Heavy-chain and light-chain edits at an antibody interface on ribosomal protein bS6

An arginine stands out at this site on bS6, a small ribosomal subunit protein from the Microgenomates group: it carries a positive charge on a strand that also offers a leucine and a valine. The binder is an antibody Fv, and both its chains reach the site. Structures and outcomes alike are computed here: a model's own score for each predicted interface, not a laboratory assay, settles how a variant fared.

Target sequence (bS6): MKLVKNSSQRDYEVTYLLTGDLLDAEVAKIRKEITDLVTKLKGKVVEEQDWERKLLAYKIRHLGKAHQEAIFTHLIVQLAPEKVRKLNKELDLHRQIMRHLIVQKEAGEAVEKKESETKKNIKKEESKK
Starting binder, heavy and light chains: VH: EVKLVESEGGLVQPGSSMKFSCTASGFTFSNYSMAWVRQVPGKGLEWVANIIPDGILIDYLDSLKSRFIISRDNAKNILYLQMSSLKSEDTATYYCARDFRLWAMDYWGQGTTLTVSS VL: DIVMTQSQKFMSTSVGDRVSVTCKASQNIRSLLAWYQQKPGQSPKALIYSASNRFSGVPDRFTGSGSGTDFTLTINNVQSEDLAYFCQQSKRFPLTFGGGTKLEIK

In silico complex, binder last:
Amino acid sequence: MKLVKNSSQRDYEVTYLLTGDLLDAEVAKIRKEITDLVTKLKGKVVEEQDWERKLLAYKIRHLGKAHQEAIFTHLIVQLAPEKVRKLNKELDLHRQIMRHLIVQKEAGEAVEKKESETKKNIKKEESKK
Amino acid sequence: EVKLVESEGGLVQPGSSMKFSCTASGFTFSNYSMAWVRQVPGKGLEWVANIIPDGILIDYLDSLKSRFIISRDNAKNILYLQMSSLKSEDTATYYCARDFRLWAMDYWGQGTTLTVSS
Amino acid sequence: DIVMTQSQKFMSTSVGDRVSVTCKASQNIRSLLAWYQQKPGQSPKALIYSASNRFSGVPDRFTGSGSGTDFTLTINNVQSEDLAYFCQQSKRFPLTFGGGTKLEIK
């Protein structure tokens, strides 16, 4: 019996911080670049929240400059787990992204019920981040 | 099972300080953004503060930002709210809450009551 | 700040009825709206996120609808307990809640 291969995509929460000194047009361009990257990786942007410029709790040094403000973008993407490494690498290489975080969220459907019964395997999903 | 448990509340005088903690269990705390929300008796809910997993982004209700400090200890799975220069209008039940996605909170603690009275 | 208005503070109903709780945002919030239920003496419970998606374990008698500025929580088969329902937007900080709608069961 072969494995049932249906959707291998999972929901990921992506947060990235742009340098706070960017113009609005530059921010819009970068946000489009990132959503286009998700599509190129055969994923889908499910939701996007654009936060305003925010004062950071502590300064970040990025490319030799200290930044006290950042522009946050928060995405929910559906993406195959094997594509997450590529997304992560592309975000790491982006010169105007000071920090990013990719977190796998629960699938939120009945298919995911059995994970609540196997609490001993807490390392499985967390170590892939 | 996801659980959030706030520390004991109290009665304090105006100008006092108080610290609440919220102990999390049943999930990977360090992966989740967290918030404090308060409720004045007989009134609606008011967002107080939030913090993302690594603590770099913290936001407060503007009227509270000079007096309230949110923090987290990811090693101990504890969310904190330090409150200073307390006023009678800070009297409320305080809830810690977990962000599911895009600041929709899926789990809430049982709440802890602060009373600020002279 | 985005103001969330629940114009009906109280609604009279009976067990088994269908009721609609409304929520209006002062500006376009797309679908960034959550609904919560609160029983007397208890903490809020999550019902709906992103305007129309039920949280895990929420019965399908709860249905969220709307986008933009006008949102509705529809409750089929109302139960016998006094309950309050709150909407919340997450388009912008500060996060803001509606004033709540309490069902009065007769």

Residues are numbered sequentially along each chain. The arginine is target R99, and in the starting model heavy-chain D54 formed a salt bridge with it. Nearby, heavy-chain I56 sat among target L17, L56, Y58 and I60, while heavy-chain D59 paired with target K54. The CDR-H3 loop, heavy-chain D99 to W103, lay along target D11, E13, E47, H74 and I76. On the light chain, R30 held target E47 and F93 packed against target W51. Each trial below was compared with the best design so far, called the template.

1. Heavy-chain R101Y with light-chain L32I vs. the template: much weaker, by prediction. The template stayed as it was. In CDR-H3, R101 had formed a salt bridge with target D11 and packed on I76; in CDR-L1, L32 had packed on target E47. The variant gave no reliable docked structure, so its contacts cannot say which edit did the harm.

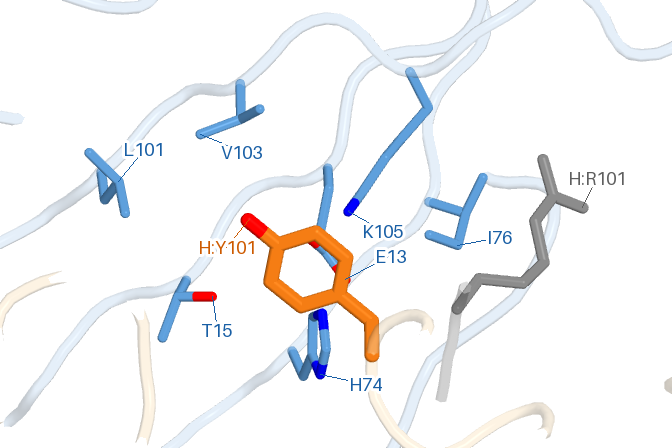
Heavy-chain R101Y laid onto the earlier design's pose, near target E13, H74, I76 and K105, with the old side chain gray, the new one orange and the target's residues blue. These views use one predicted model apiece and draw its polar contacts as dashes; the text counts only contacts that most of the models share.

2. For the heavy-chain I56T, light-chain L32D variant, the predicted binding affinity declined sharply, and the template was kept. I56, in CDR-H2, had filled a greasy patch made by target L17, L56, Y58 and I60. Threonine is smaller and more polar, and L32D put an acid beside target E47. Either change could plausibly hurt, but the model settled on no dependable arrangement.

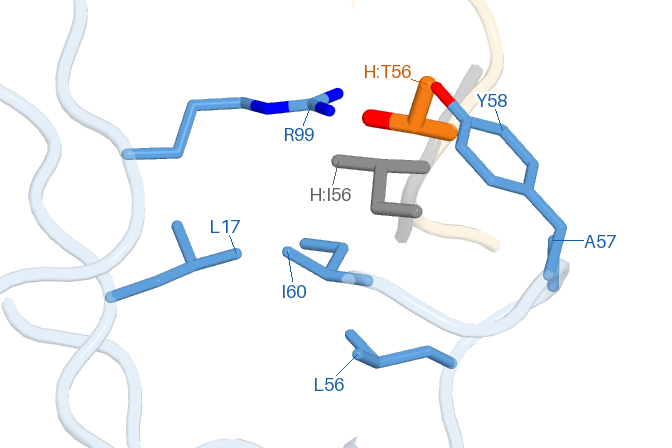
Heavy-chain I56T laid onto the earlier design's pose, near target L17, L56, Y58 and I60.

3. Flag on heavy-chain D59N and L102Y with light-chain F93W: possible large affinity loss, as modelled. The template did not change. D59 had paired with target K54, L102 had packed on target E47, Q49, H74 and I76, and F93 had rested on target W51. Asparagine has no charge to offer K54, which is one likely cost. With three edits and no trustworthy pose, the blame cannot be divided.

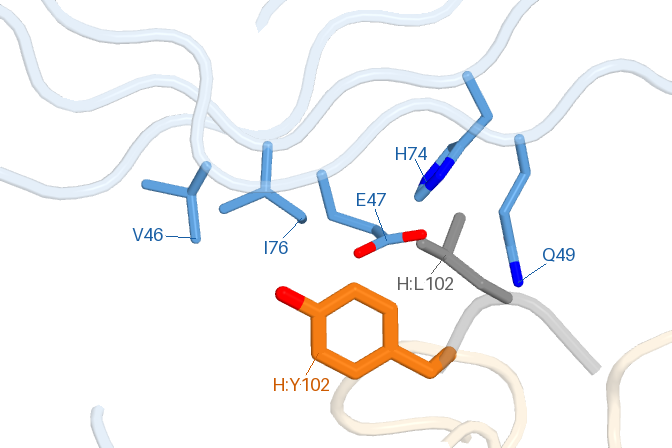
Heavy-chain L102Y, near target E47, Q49, H74 and I76.

4. With heavy-chain D99T and R101Y, the predicted hold of the binder on the target tightened, and this variant became the template. D99 had sat close to target E13, acid near acid; T99 made no steady contact. Y101 exchanged the salt bridge with target D11 for a hydrogen bond and still packed on I76. Relief of the repulsion at E13 is a reasonable inference, though the two edits were not separated and the pose also shifted.

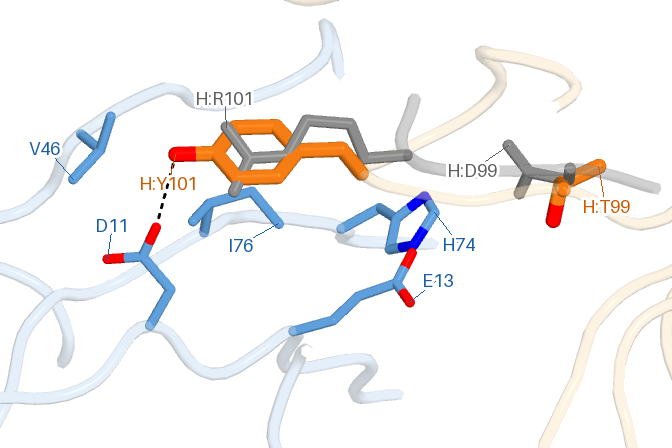
Heavy-chain D99T and R101Y, near target D11, E13, H74 and I76.

5. Heavy-chain Y101R with light-chain K91R vs. the template: predicted weaker. The template was retained. R101 regained the salt bridge with target D11 and kept its packing on I76. In CDR-L3, K91 had held target D50 through a salt bridge, packing and a backbone pairing; R91 kept only a backbone hydrogen bond, to target Q49. Losing the D50 contacts probably mattered, but the trial does not isolate them.

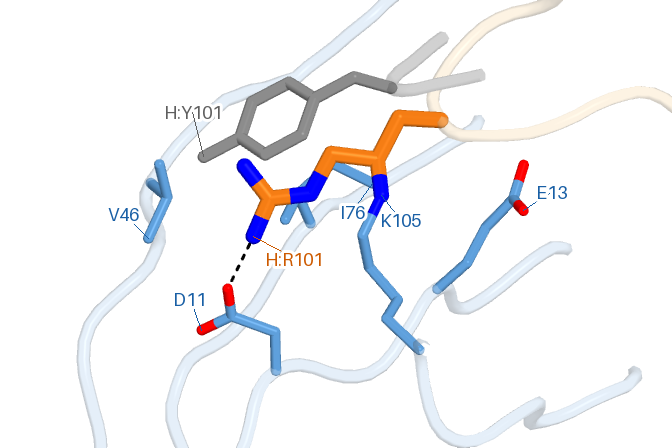
Heavy-chain Y101R, near target D11, E13, I76 and K105.

6. For the heavy-chain L102Y, light-chain F93P variant, the predicted binding affinity declined, so the template stood. L102 had packed on target E47, H74, L75 and I76, and its backbone had bonded to E13. Y102 packed on target W51 and H74 instead. F93 had met target E52 and K54, whereas P93 moved to W51. The bulkier, more polar tyrosine may have suited the leucine's place poorly.

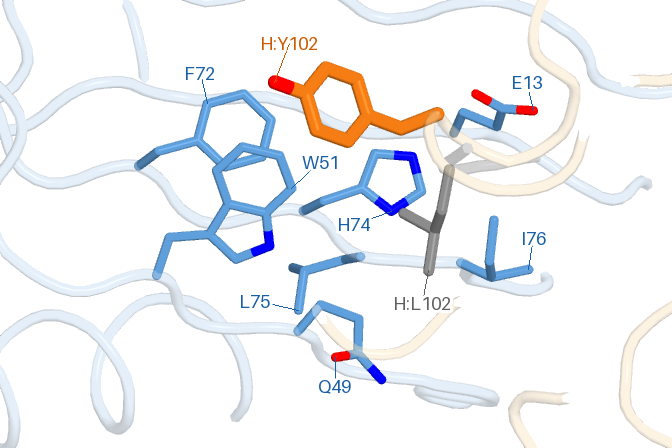
Heavy-chain L102Y, near target E13, W51, H74 and I76.

7. Flag on heavy-chain L57I, F100Y and L102F: possible large affinity gain, by prediction. This variant became the template. In CDR-H2, I57 kept most of the leucine's packing, on target L17, K54 and F72. Y100 extended its packing from target K105 to E106 and A107, and F102 packed on target V46, E47 and I76. Y101, though unedited, now also packed on target Y12. The broader contact around K105 may have helped, but the three edits share the credit.

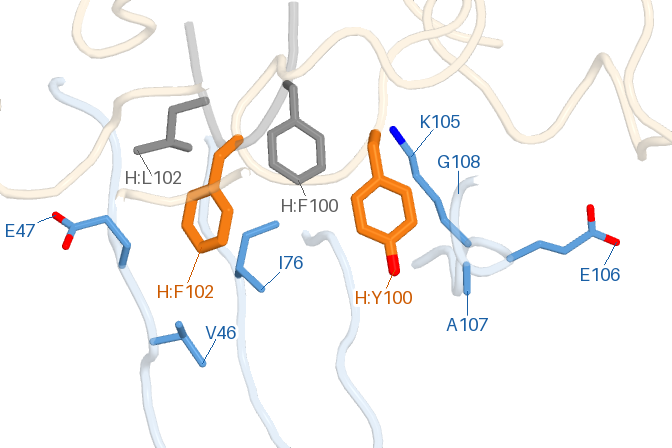
Heavy-chain F100Y and L102F, near target V46, E47, I76, K105 and E106.

8. With heavy-chain Y100G and light-chain R92N, the predicted hold of the binder on the target loosened greatly, and the template remained. Y100 had covered target K105, E106 and A107; G100, with no side chain, made only marginal contact with E13. Heavy-chain Y32 also lost its packing on K105. R92, in CDR-L3, had made only slight contact with the target, so the missing tyrosine is the likelier cause, though not a proven one.

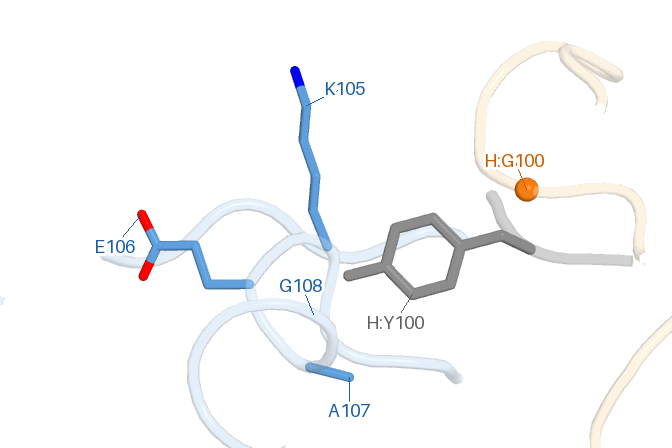
Heavy-chain Y100G, near target K105, E106, A107 and G108.

9. Heavy-chain Y101R with light-chain R30K vs. the template: weaker, as computed. The template was unchanged. Y101 had bonded to the backbone of target D11 and K105 while packing on Y12, E13 and I76. R101 gained a salt bridge with D11 but gave up much of that packing. K30 lost the salt bridge with target E47 that R30 had made. Both changes could have contributed.

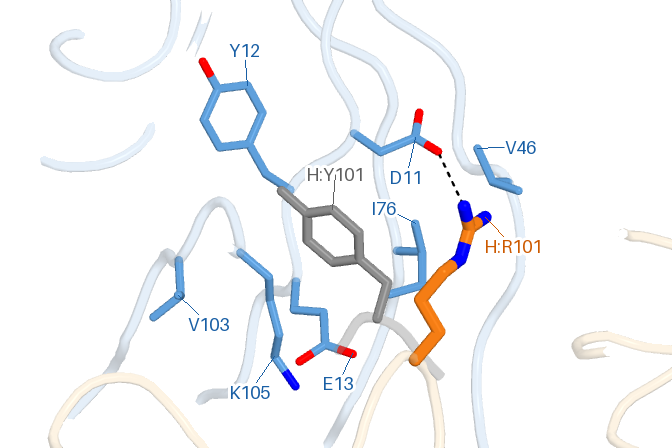
Heavy-chain Y101R, near target D11, Y12, E13, I76 and K105.

10. For the heavy-chain T99D, light-chain S56V variant, the predicted binding affinity declined sharply, and the template was kept. T99 had made a backbone hydrogen bond to target K105, and S56, in CDR-L2, had only grazed target A107 to E109. D99 would return an acid to the neighborhood of target E13, a plausible source of trouble. No firm pose emerged to test that idea.

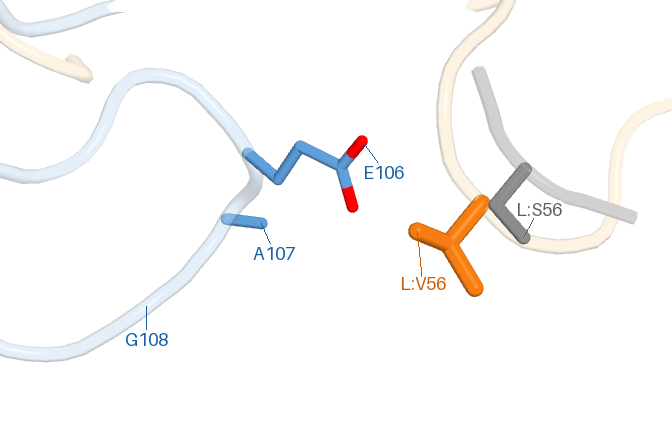
Light-chain S56V, near target E106, A107 and G108.

11. Flag on heavy-chain F27H and D59Q: possible affinity loss, by prediction. The template held its place. F27, in CDR-H1, touched nothing on the target before or after the edit. D59 had formed a salt bridge with target K54 despite lying near the acid E52; Q59 made only loose contact with W51, K54 and F72. The lost charge pairing is the simplest explanation.

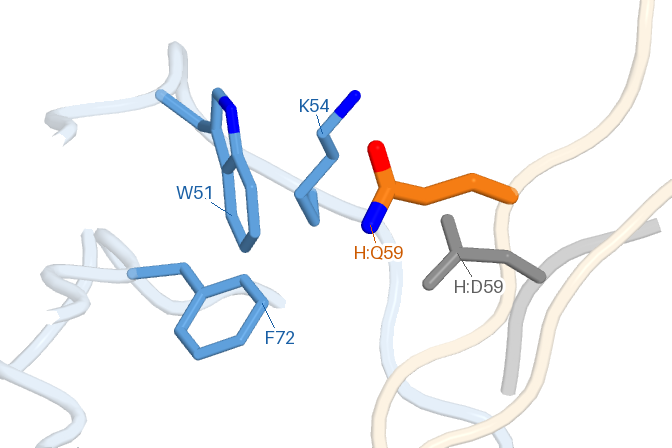
Heavy-chain D59Q, near target W51, K54 and F72.

12. With heavy-chain D54E and Y100L, the predicted hold of the binder on the target loosened greatly, and the template stayed. E54 kept the salt bridge with target R99, but the backbone hydrogen bond to target Y58 was gone. L100 kept only a faint contact with K105, where Y100 had packed on K105, E106 and A107. Loss of the aromatic ring's broad surface is a fair inference, with D54E a possible accomplice.

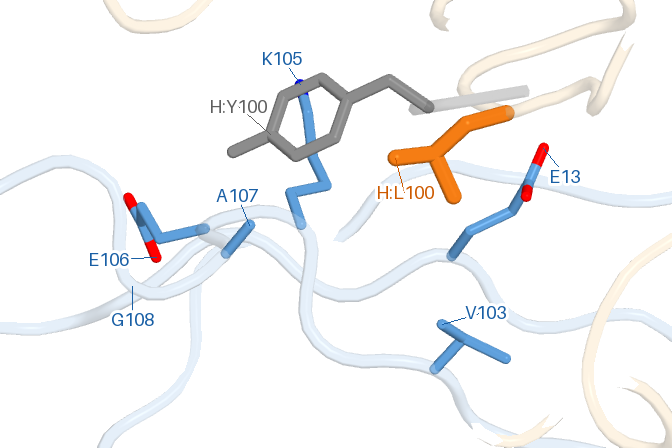
Heavy-chain Y100L, near target E13, K105, E106 and A107.

13. Heavy-chain N31F with light-chain F93W vs. the template: equivalent, by prediction. The template was not replaced. In CDR-H1, F31 packed on target V103, which N31 had only skimmed. W93 packed on target W51, where F93 had made light contact with Q49, E52 and K54. The contacts do not explain why this extra packing brought no predicted gain.

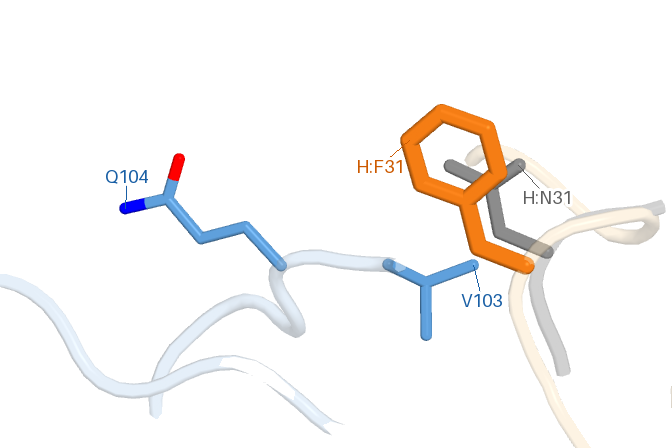
Heavy-chain N31F, near target V103 and Q104.

14. For the heavy-chain Y100F, light-chain R30K variant, the predicted binding affinity declined, leaving the template in place. F100 still packed on target K105, E106 and A107. K30 kept its salt bridge with target E47 but lost the hydrogen bond to the backbone of E48. The backbone bond from heavy-chain T99 to K105 also disappeared. Fewer polar contacts may account for the drop, but neither edit can be singled out.

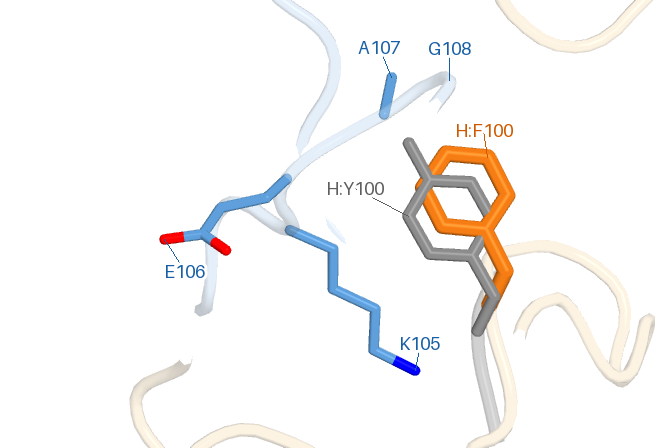
Heavy-chain Y100F, near target K105, E106, A107 and G108.

15. Flag on heavy-chain F102L with light-chain L32I: possible affinity gain, as modelled. This variant became the template. L102 packed on target E47, H74 and I76, while I32 kept the contact with E47. Heavy-chain W103 gained a hydrogen bond to H74, and light-chain K91 took up D50 again. The smaller leucine may have let the loop settle better, though the pose shifted and the edits came as a pair.

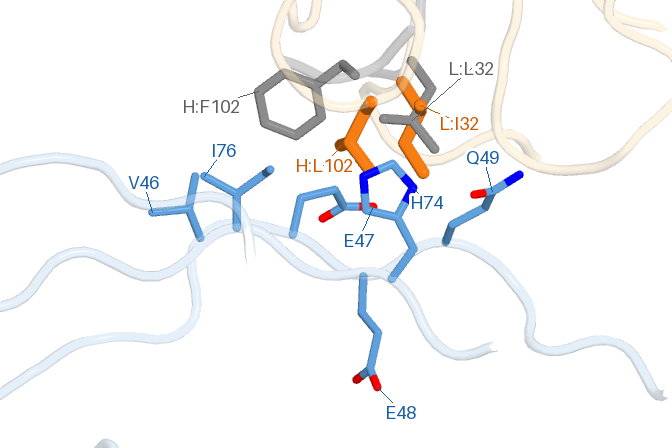
Heavy-chain F102L and light-chain L32I, near target E47, E48, H74 and I76.

16. With heavy-chain I52P and D54V, the predicted hold of the binder on the target loosened greatly, and the template was retained. I52 had made only slight contact with target F72, while D54 had formed a salt bridge with R99 and a backbone bond to Y58. Valine cannot pair with the arginine's charge, a likely loss. Proline may also have disturbed the loop, and no usable pose was found.

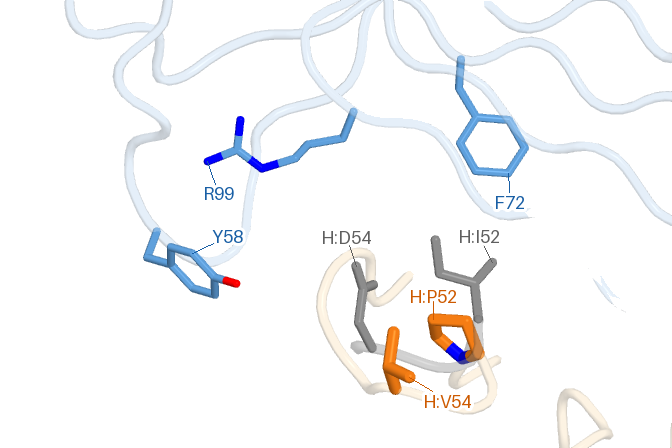
Heavy-chain I52P and D54V, near target Y58, F72 and R99.

17. Heavy-chain D59S with Y100N vs. the template: much weaker, by prediction. The template was not displaced. S59 kept a hydrogen bond to target K54 but no salt bridge. N100 bonded to the backbone of target E106, yet the packing of Y100 on K105 and E106 was gone. A small polar side chain was probably a poor substitute for the aromatic one, with D59S perhaps adding to the loss.

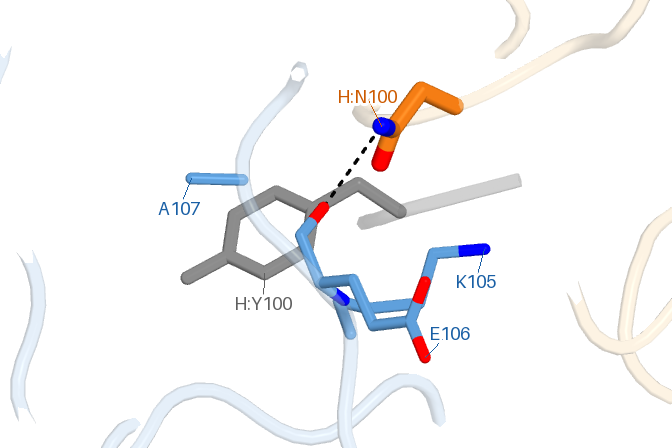
Heavy-chain Y100N, near target K105, E106 and A107.

The best design overall was the variant from trial 15, predicted to bind far better than the starting one. It differs from the start by heavy-chain L57I, D99T, F100Y and R101Y and light-chain L32I; heavy-chain position 102 returned to leucine.

Final binder, heavy and light chains: VH: EVKLVESEGGLVQPGSSMKFSCTASGFTFSNYSMAWVRQVPGKGLEWVANIIPDGIIIDYLDSLKSRFIISRDNAKNILYLQMSSLKSEDTATYYCARTYYLWAMDYWGQGTTLTVSS VL: DIVMTQSQKFMSTSVGDRVSVTCKASQNIRSILAWYQQKPGQSPKALIYSASNRFSGVPDRFTGSGSGTDFTLTINNVQSEDLAYFCQQSKRFPLTFGGGTKLEIK

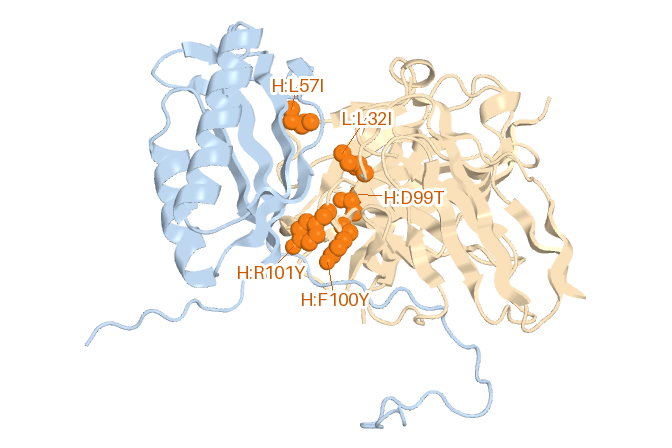
The whole final complex, with the target pale blue, the binder pale orange and the side chains that differ from the start shown as orange spheres.

What this target wants from a binder, as far as the predictions favor, is an aromatic, mostly uncharged CDR-H3 flanked by well-placed charges. At heavy-chain 100, tyrosine is favored over target K105 and E106: glycine, leucine and asparagine all came with large predicted losses and phenylalanine with a smaller one, each alongside another edit. At 101, tyrosine is favored beside target D11 and I76, but only once 99 was no longer an acid; with D99 still present, R101Y appeared in a failing pair. At 99, threonine looks safer than aspartate near target E13. At 102, leucine suits target E47, H74 and I76; phenylalanine was workable, while tyrosine appeared only in losing combinations.

In CDR-H2, the predictions favor keeping aspartate at 54 for target R99 and at 59 for K54, and a greasy side chain at 56 for the L17, L56, Y58 and I60 patch. On the light chain, arginine at 30 serves target E47 and E48, and lysine at 91 serves D50. Position 93 is less certain, since tryptophan appeared in both a large loss and a neutral result.

The things to avoid are acids facing E13 or E47, small or polar replacements for the tyrosine at 100, and loss of the charges that meet R99 and K54. Because every trial combined edits, these remain leanings to be tested one change at a time.